The binder covers a helical surface of the flagellar protein FliJ from Burkholderiales, formed by a stretch near the N-terminus and another much later in the chain. Leucines and alanines lie along this surface, among arginines, glutamates and small polar residues.

The target sequence: MSLNSIALLQTLLQRAESERDTAALALRQAEGLVAQAEQQGQALHTYRGEYDQRWTAHFRTAGTPELLHCHRGFGQRLDQAIAHHQVNTQHLGNRVQQARSLLLAREQRVAAVRKLIERRQAELQAIANRRDQRSTDEAAQRAASAQRGQHPLAAAAR

The starting design, a 73-residue helical minibinder: MSAEEARRRLKRILRRMLYRLVGGPDPESTIDLVADFMVESPEILEEALKGLSPREAREARRYVEILRRARAQ

The two are predicted to dock like this:
């Protein structure tokens, strides 16, 4: 039995599991950023609608050409801010998809290494079973030779 | 030597090593996995080298160095 081969497989598993755990954390963090960005986007849309309502009510009672110009300018800036936020939220969503793909790949690596370990353990068990069978057979042959008083060489079992 | 050739030669060494380890042929995806880990991780490289002959170990280390340089590009 090679202790170095067992150490290699355990080191591979530890590395694969660490990479999977890191990818899982990164996915959780990316999902949190998207959720936060979506909440901020909803707040911007709500504020935009409230701003229009306040402006409409104010213009009916005290509107001037100067107030109309200021309203249009601020509304345009607010619309630009909303558009930029939507682009950023889309970029964060793309990062979530990339993190999900990476996590899946890392999970596949863990599964592959576990399969290698299972195959090695089965091979070691098969070797041990063959060795134990030979030891049992040799002991039985030795005992039989001792009962007859013959040397085991004369019995030369294969 | 090109990165493609270095990877091919590394995989030949690994195929023999893994056959000794698990008693049968391995899928190419598994051999690729071990090669990738050896290139990515100095720890795994050093553990894998322990299971190789001195000649195989020198060659595998050389191939990994070539592959690491190519990846840094």
């Amino acid at each position: 039995m090679s202790l170095n081969s067992i150490a290699l497989l355990q080191t591979l598993l530890q590395r694969a599991e660490s990479e999977r755990d890191t990818a899982a954390l990164a996915l959780r963090q990316a999902e949190g950023l998207v959720a936060q960005a979506e909440q901020q986007g909803q707040a911007l849309h709500t504020y935009r609608g409230e701003y229009d309502q306040r402006w409409t009510a104010h213009f009916r009672t005290a509107g001037t050409p100067e107030l109309l110009h200021c309203h249009r300018g601020f509304g345009q800036r607010l619309d630009q801010a909303i558009a930029h936020h939507q682009v950023n939220t889309q970029h964060l969503g793309n990062r979530v998809q990339q993190a999900r793909s990476l996590l899946l790949a890392r999970e596949q690596r863990v599964a592959a290494v576990r399969k290698l370990i299972e195959r090695r353990q089965a091979e070691l068990q098969a070797i041990a079973n063959r060795r134990d069978q030979r030891s049992t057979d040799e002991a039985a042959q030795r005992a039989a030779s001792a009962q007859r008083g013959q040397h085991p060489l004369a019995a030369a079992a294969r | 030597m090109s990165a493609e050739e270095a990877r091919r030669r590394l995989k030949r060494i690994l195929r023999r090593m893994l056959y000794r380890l698990v008693g049968g042929p391995d899928p190419e995806s598994t051999i690729d996995l071990v090669a990738d880990f050896m290139v990515e991780s100095p720890e795994i490289l050093e553990e894998a080298l322990k299971g190789l002959s001195p000649r195989e170990a020198r060659e595998a280390r050389r191939y990994v160095e070539i592959l690491r340089r190519a990846r840094a590009q």

All structures and binding outcomes described here come from computation, and none has been measured. Each mutant carries one swap in the binder and is compared with the parent sequence, meaning the best design up to that point.

What happens when I44Y puts a tyrosine into the binder's third helix?

Prediction: The mutant ranks far worse. Ile44 rests against the target's Thr11, Leu12 and Arg15, and with tyrosine there the binder cannot be placed reliably. The site probably has too little room for an aromatic ring.

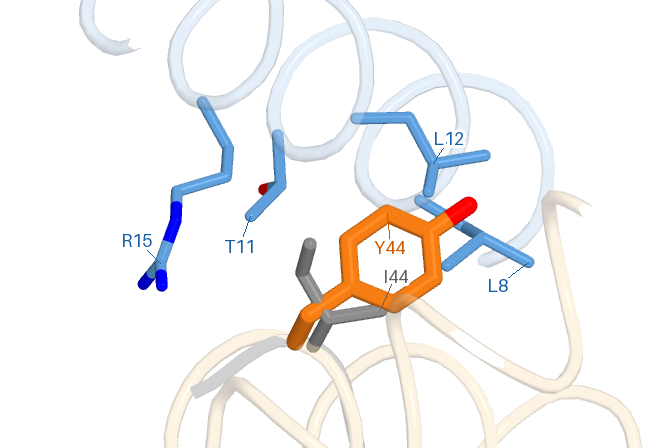
I44Y laid onto the earlier design's pose, with the old side chain gray, the new one orange, and target Leu8, Thr11, Leu12 and Arg15 blue. Throughout, dashed lines are the polar contacts of just the one model drawn; the text counts only contacts that most of the models share.

How does G24Y, in the loop after the first helix, affect the design?

Prediction: It brings a large predicted loss. Gly24 only grazes target Arg119, yet the mutant has no dependable bound arrangement. The loop may need glycine's backbone freedom, or may lack space for a large side chain.

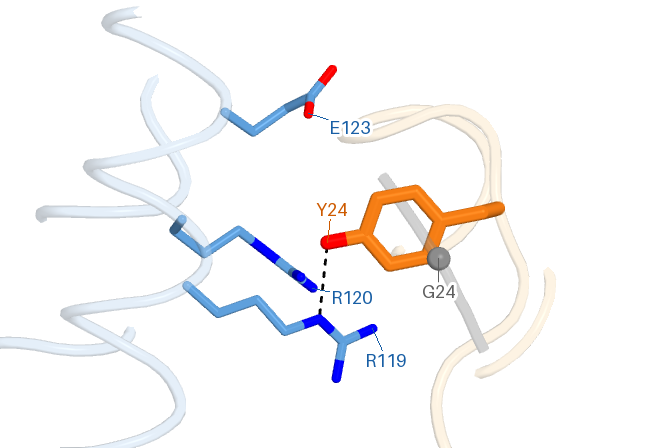
G24Y beside target Arg119, Arg120 and Glu123.

What does L21D do in the first helix?

Prediction: It is predicted to diminish binding. Leu21 lies against target Ser5 and Leu9 and makes a backbone hydrogen bond to Arg120. Aspartate merely brushes target Met1, and binder Pro25 loses its backbone hydrogen bond to target Arg119. A short, charged group seems a poor substitute for leucine's nonpolar surface.

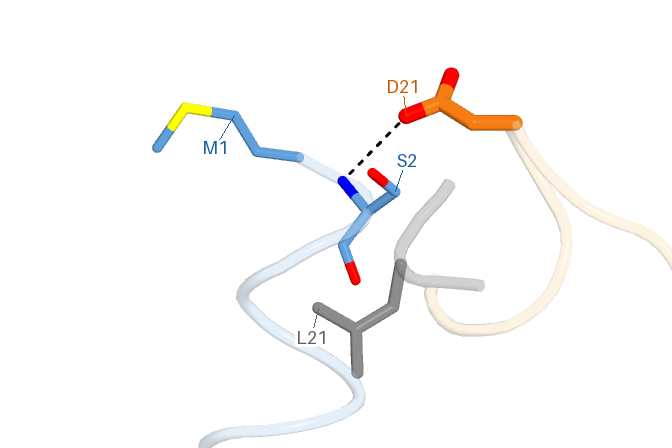
L21D near target Met1 and Ser2, with the old binder laid onto the new pose.

Where does L33E, in the second helix, leave the design?

Prediction: It comes out far behind. Leu33 leans on target Arg109, whereas the mutant yields no trustworthy complex. Glutamate could in principle pair with arginine, but leucine's contact with the hydrocarbon part of that side chain may matter more.

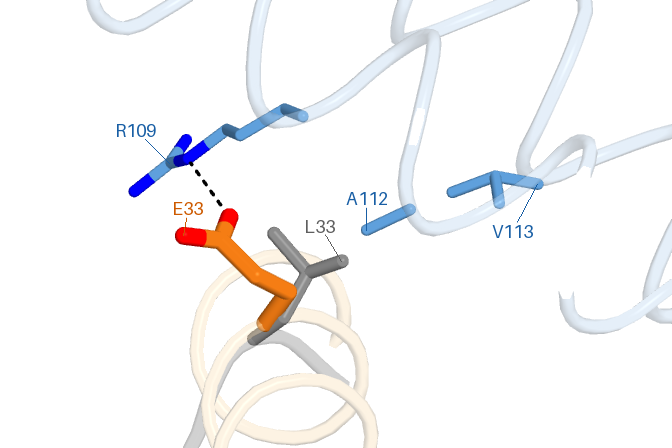
L33E with target Arg109, Ala112 and Val113.

What follows from lengthening a third-helix side chain with A48M?

Prediction: The predicted effect is strongly negative. Ala48 makes marginal contact with target Leu8, and methionine leaves the binder's placement uncertain. The gap there may admit only a small residue.

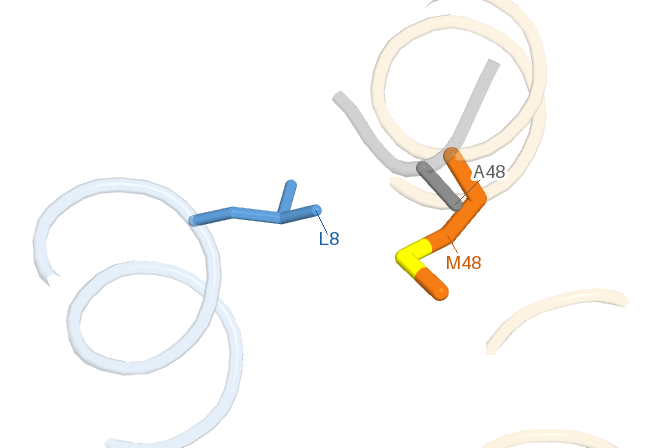
A48M next to target Leu8.

How does K50S, further along the same helix, compare?

Prediction: This mutant ranks far worse than the parent sequence. Lys50 lies along target Asn4, and with serine no convincing binding mode emerges. Serine's shorter reach and weaker preference for helices could both contribute.

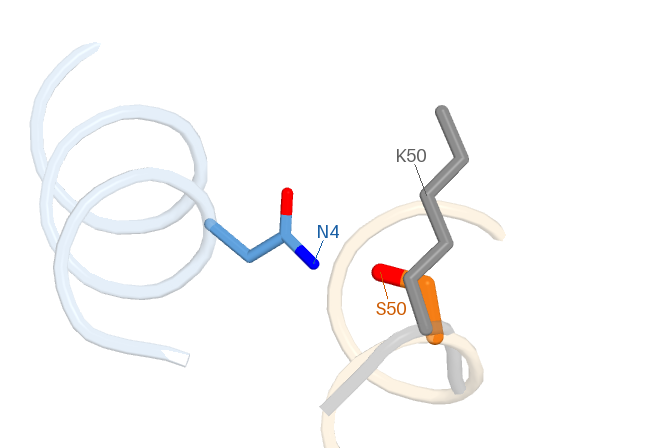
K50S next to target Asn4.

What is the effect of reversing a third-helix charge with E47K?

Prediction: The swap is predicted to boost binding. Glu47 contacts target Leu8, while lysine extends across Ala7, Leu8 and Thr11 and hydrogen-bonds to Thr11. Its long hydrocarbon stem and polar tip appear to suit this mixed patch. E47K joins the parent sequence.

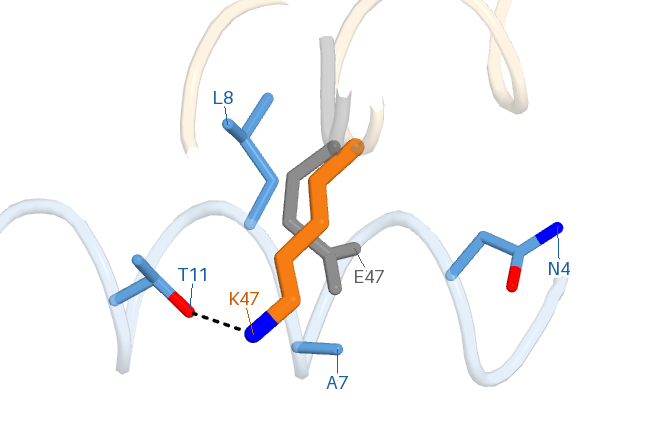
E47K among target Asn4, Ala7, Leu8 and Thr11.

With binder Lys47 in place, how does L21M fare?

Prediction: The ranking is essentially unchanged. Methionine retains leucine's contacts with target Ser5 and Leu9 and the backbone hydrogen bond to Arg120, though it no longer nestles against that arginine. A nonpolar chain of similar size seems an adequate substitute. The parent sequence keeps Leu21.

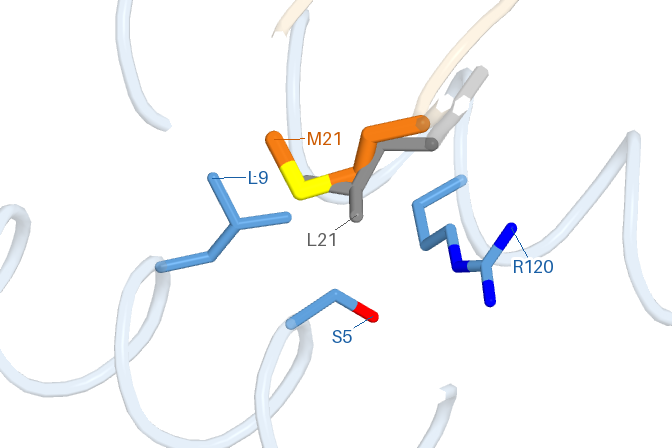
L21M with target Ser5, Leu9 and Arg120.

What comes of removing a third-helix charge with E43N?

Prediction: The predicted effect is neutral. Glu43 sits against target Thr11, which the shorter asparagine hardly reaches, so this contact probably contributes little. The swap is not carried forward.

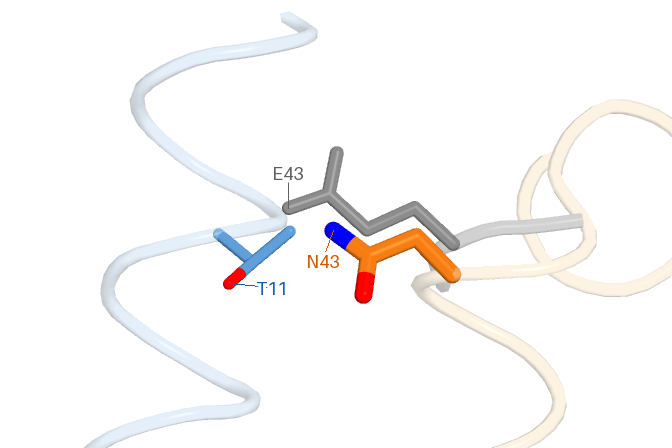
E43N beside target Thr11.

How does the third helix respond to I44F?

Prediction: The result is a large predicted loss. Isoleucine's fit against target Thr11, Leu12 and Arg15 gives way to an unreliable complex. Phenylalanine lacks tyrosine's hydroxyl yet also ranks far worse, which suggests that the ring's bulk or shape is the difficulty in both mutants.

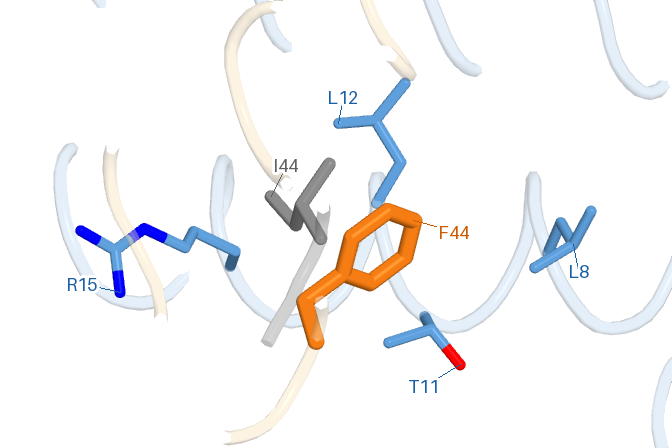
I44F facing target Leu8, Thr11, Leu12 and Arg15.

What happens when I31A trims a side chain in the second helix?

Prediction: The mutant comes out behind. Neither isoleucine nor alanine touches the target consistently, so interface contacts do not explain the result. Ile31 may help support the binder's own fold.

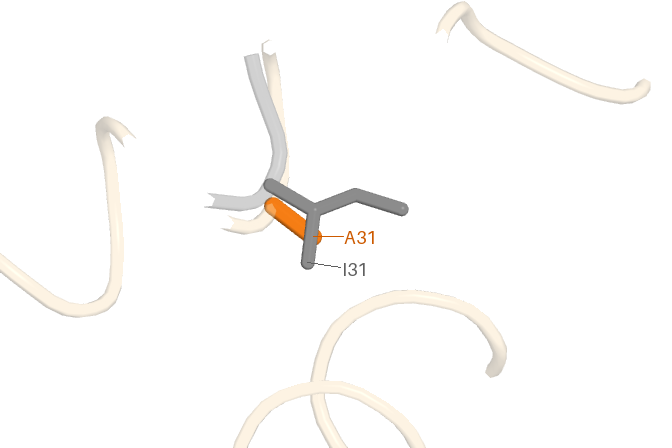
I31A, with no target residue near enough to be drawn.

What does D26P do in the loop between the first two helices?

Prediction: It gives a predicted gain. Asp26 forms a salt bridge with target Arg119, while proline only skims that residue, so the contacts do not account for the improvement. Proline restricts the backbone and might hold the loop in a useful shape. The parent sequence now carries D26P/E47K.

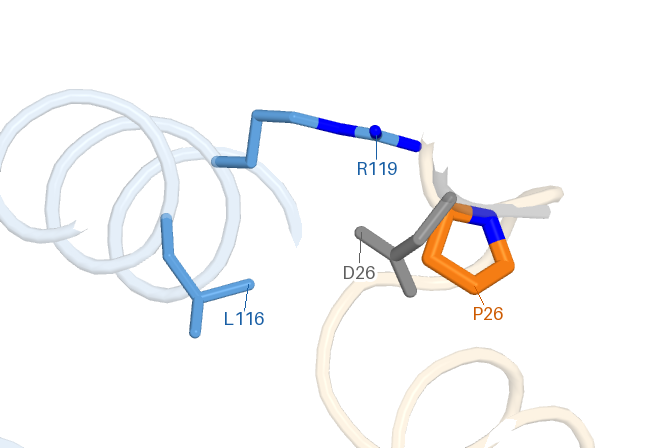
D26P near target Leu116 and Arg119.

How does the charge reversal R20D, in the first helix, turn out?

Prediction: It comes out about level. Both arginine and aspartate have only glancing contact with target Arg120, and the new acid forms no salt bridge with it. The position seems too peripheral for its charge to matter, and the binder keeps Arg20.

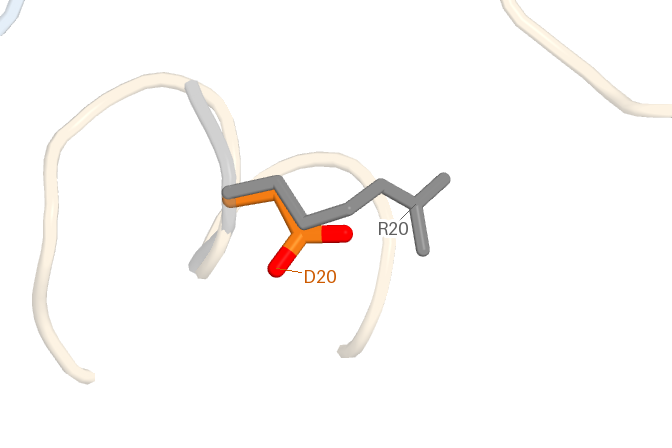
R20D, with no target residue within drawing range.

Where does E40L, in the second helix, rank?

Prediction: It ranks about the same as the parent sequence. Glu40 has a salt bridge to target Arg15 but also sits near the like charge of target Glu19, and leucine scarcely meets either. Losing an attraction and a repulsion together may cancel out. Glu40 stays in the binder.

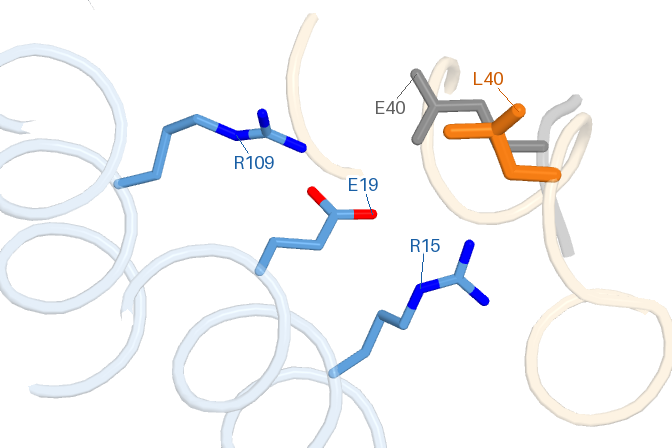
E40L with target Arg15, Glu19 and Arg109.

What results when G51V adds a side chain to the third helix?

Prediction: The predicted effect is positive. Gly51 has no consistent partner on the target, whereas valine settles against target Asn4 and Leu8. Elsewhere, binder Met17 gains contact with target Leu8, and binder Leu21 loses contact with target Leu9. Fuller nonpolar cover around Leu8 is a plausible cause, and replacing glycine may also steady the helix. The parent sequence becomes D26P/E47K/G51V.

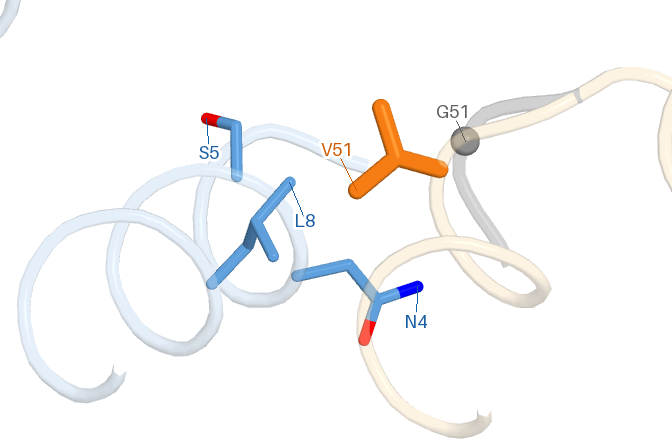
G51V beside target Asn4, Ser5 and Leu8.

How does L18M, in the first helix, compare with that design?

Prediction: There is no appreciable change. Leucine and methionine both rest on target Leu116, which apparently accepts either nonpolar shape. Binder Leu18 is retained.

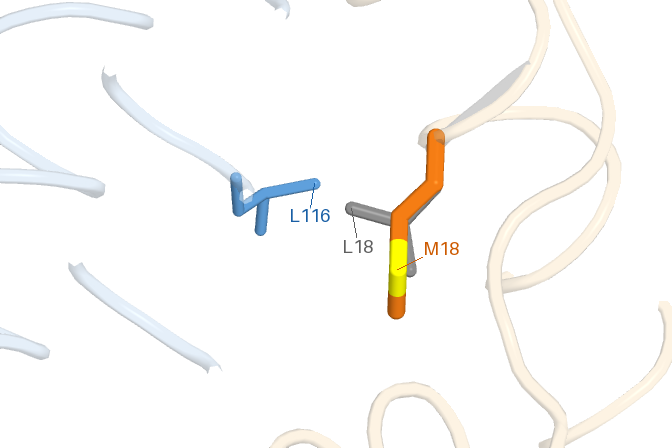
L18M next to target Leu116.

What effect does V34Y have in the second helix?

Prediction: It is predicted to diminish binding sharply. Val34 just reaches target Leu12, and the tyrosine mutant cannot be positioned with any certainty. A light contact need not mean spare room, and the ring may crowd the interface or the binder's own helices.

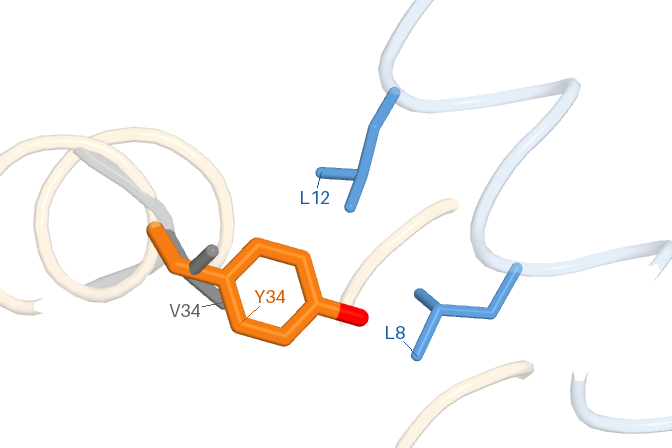
V34Y laid onto the earlier design's pose, with target Leu8 and Leu12.

How does the design fare with V22W, at the end of the first helix?

Prediction: It ranks worse. Val22 fits against target Leu116, Arg119 and Arg120. Tryptophan keeps Leu116 and Arg119, trades Arg120 for target Lys115, and makes a backbone hydrogen bond to Arg119, while binder Pro25 loses its own bond to that residue. The large ring may displace the adjoining loop at a cost that the new contacts do not repay.

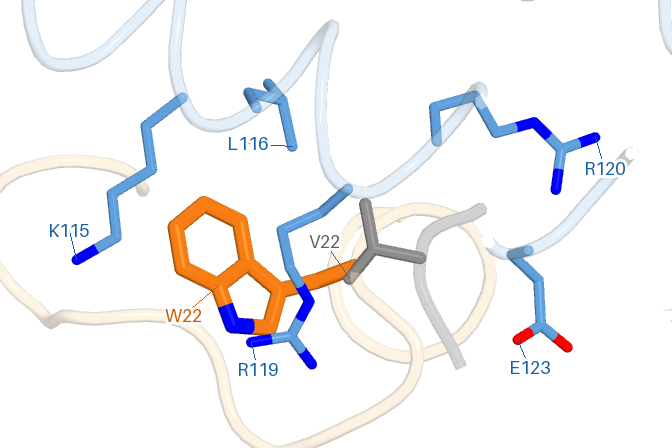
V22W among target Lys115, Leu116, Arg119, Arg120 and Glu123.

What does the neighboring swap L21Y do?

Prediction: The mutant comes out behind in the prediction. Tyrosine preserves leucine's contact and backbone hydrogen bond with target Arg120 and also reaches target Ser5. However, binder Met17 parts from target Leu8, and binder Val22 from target Leu116 and Arg120. The ring seems to fit only at its neighbors' expense, and Leu21 remains.

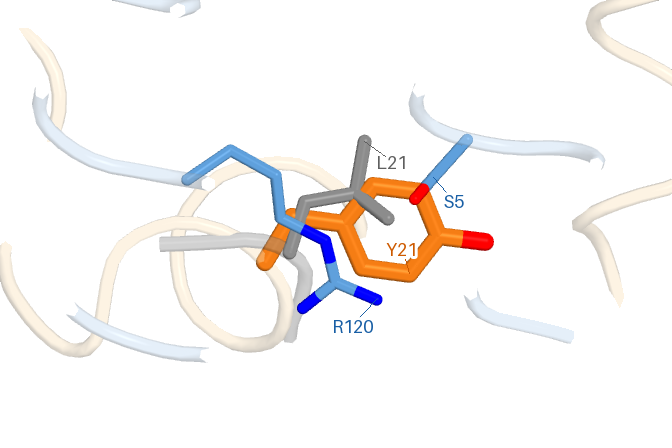
L21Y with target Ser5 and Arg120.

The best design overall is D26P/E47K/G51V, which ranks far better than the start and has a confidently predicted interface.

Its sequence: MSAEEARRRLKRILRRMLYRLVGGPPPESTIDLVADFMVESPEILEKALKVLSPREAREARRYVEILRRARAQ

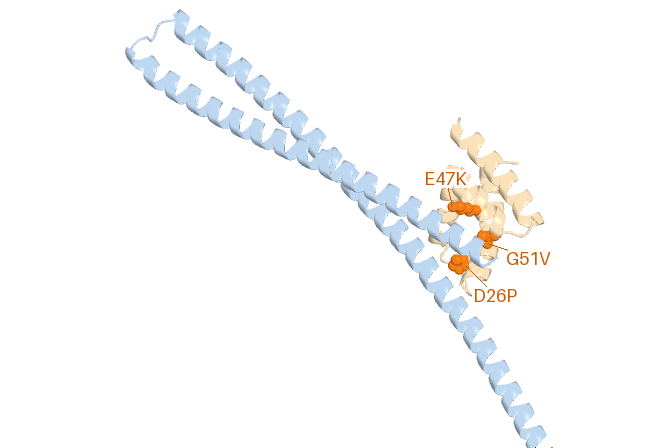
The whole final complex, with the target pale blue, the binder pale orange and the side chains changed by D26P/E47K/G51V as orange spheres.

Against FliJ's N-terminal helix, the predictions favor close cover of target Leu8 by binder Met17, Lys47, Ala48 and Val51. Position 47 does better with lysine, which also hydrogen-bonds to target Thr11, while 48 suits a small residue and 51 a compact nonpolar one. Binder Lys50 is preferred to serine beside target Asn4, and binder Ile44 to an aromatic ring against target Thr11, Leu12 and Arg15. Binder Phe37 spans both target stretches, from Leu12 to Arg109, though no swap tests it.

Along the later target helix, the predictions favor moderately sized nonpolar side chains at binder positions 18, 21, 22 and 33, which together meet target Arg109, Leu116, Arg119 and Arg120. In the binder's loop they favor Gly24 and Pro26, with Pro25 keeping its backbone hydrogen bond to target Arg119. Binder positions 20, 40 and 43 tolerate the swaps tried. The changes to avoid, as modelled, are acids at 21 or 33, large aromatic rings at 21, 22, 24, 34 or 44, methionine at 48, and trimming the binder's Lys50 or Ile31, even though the latter lies outside the interface.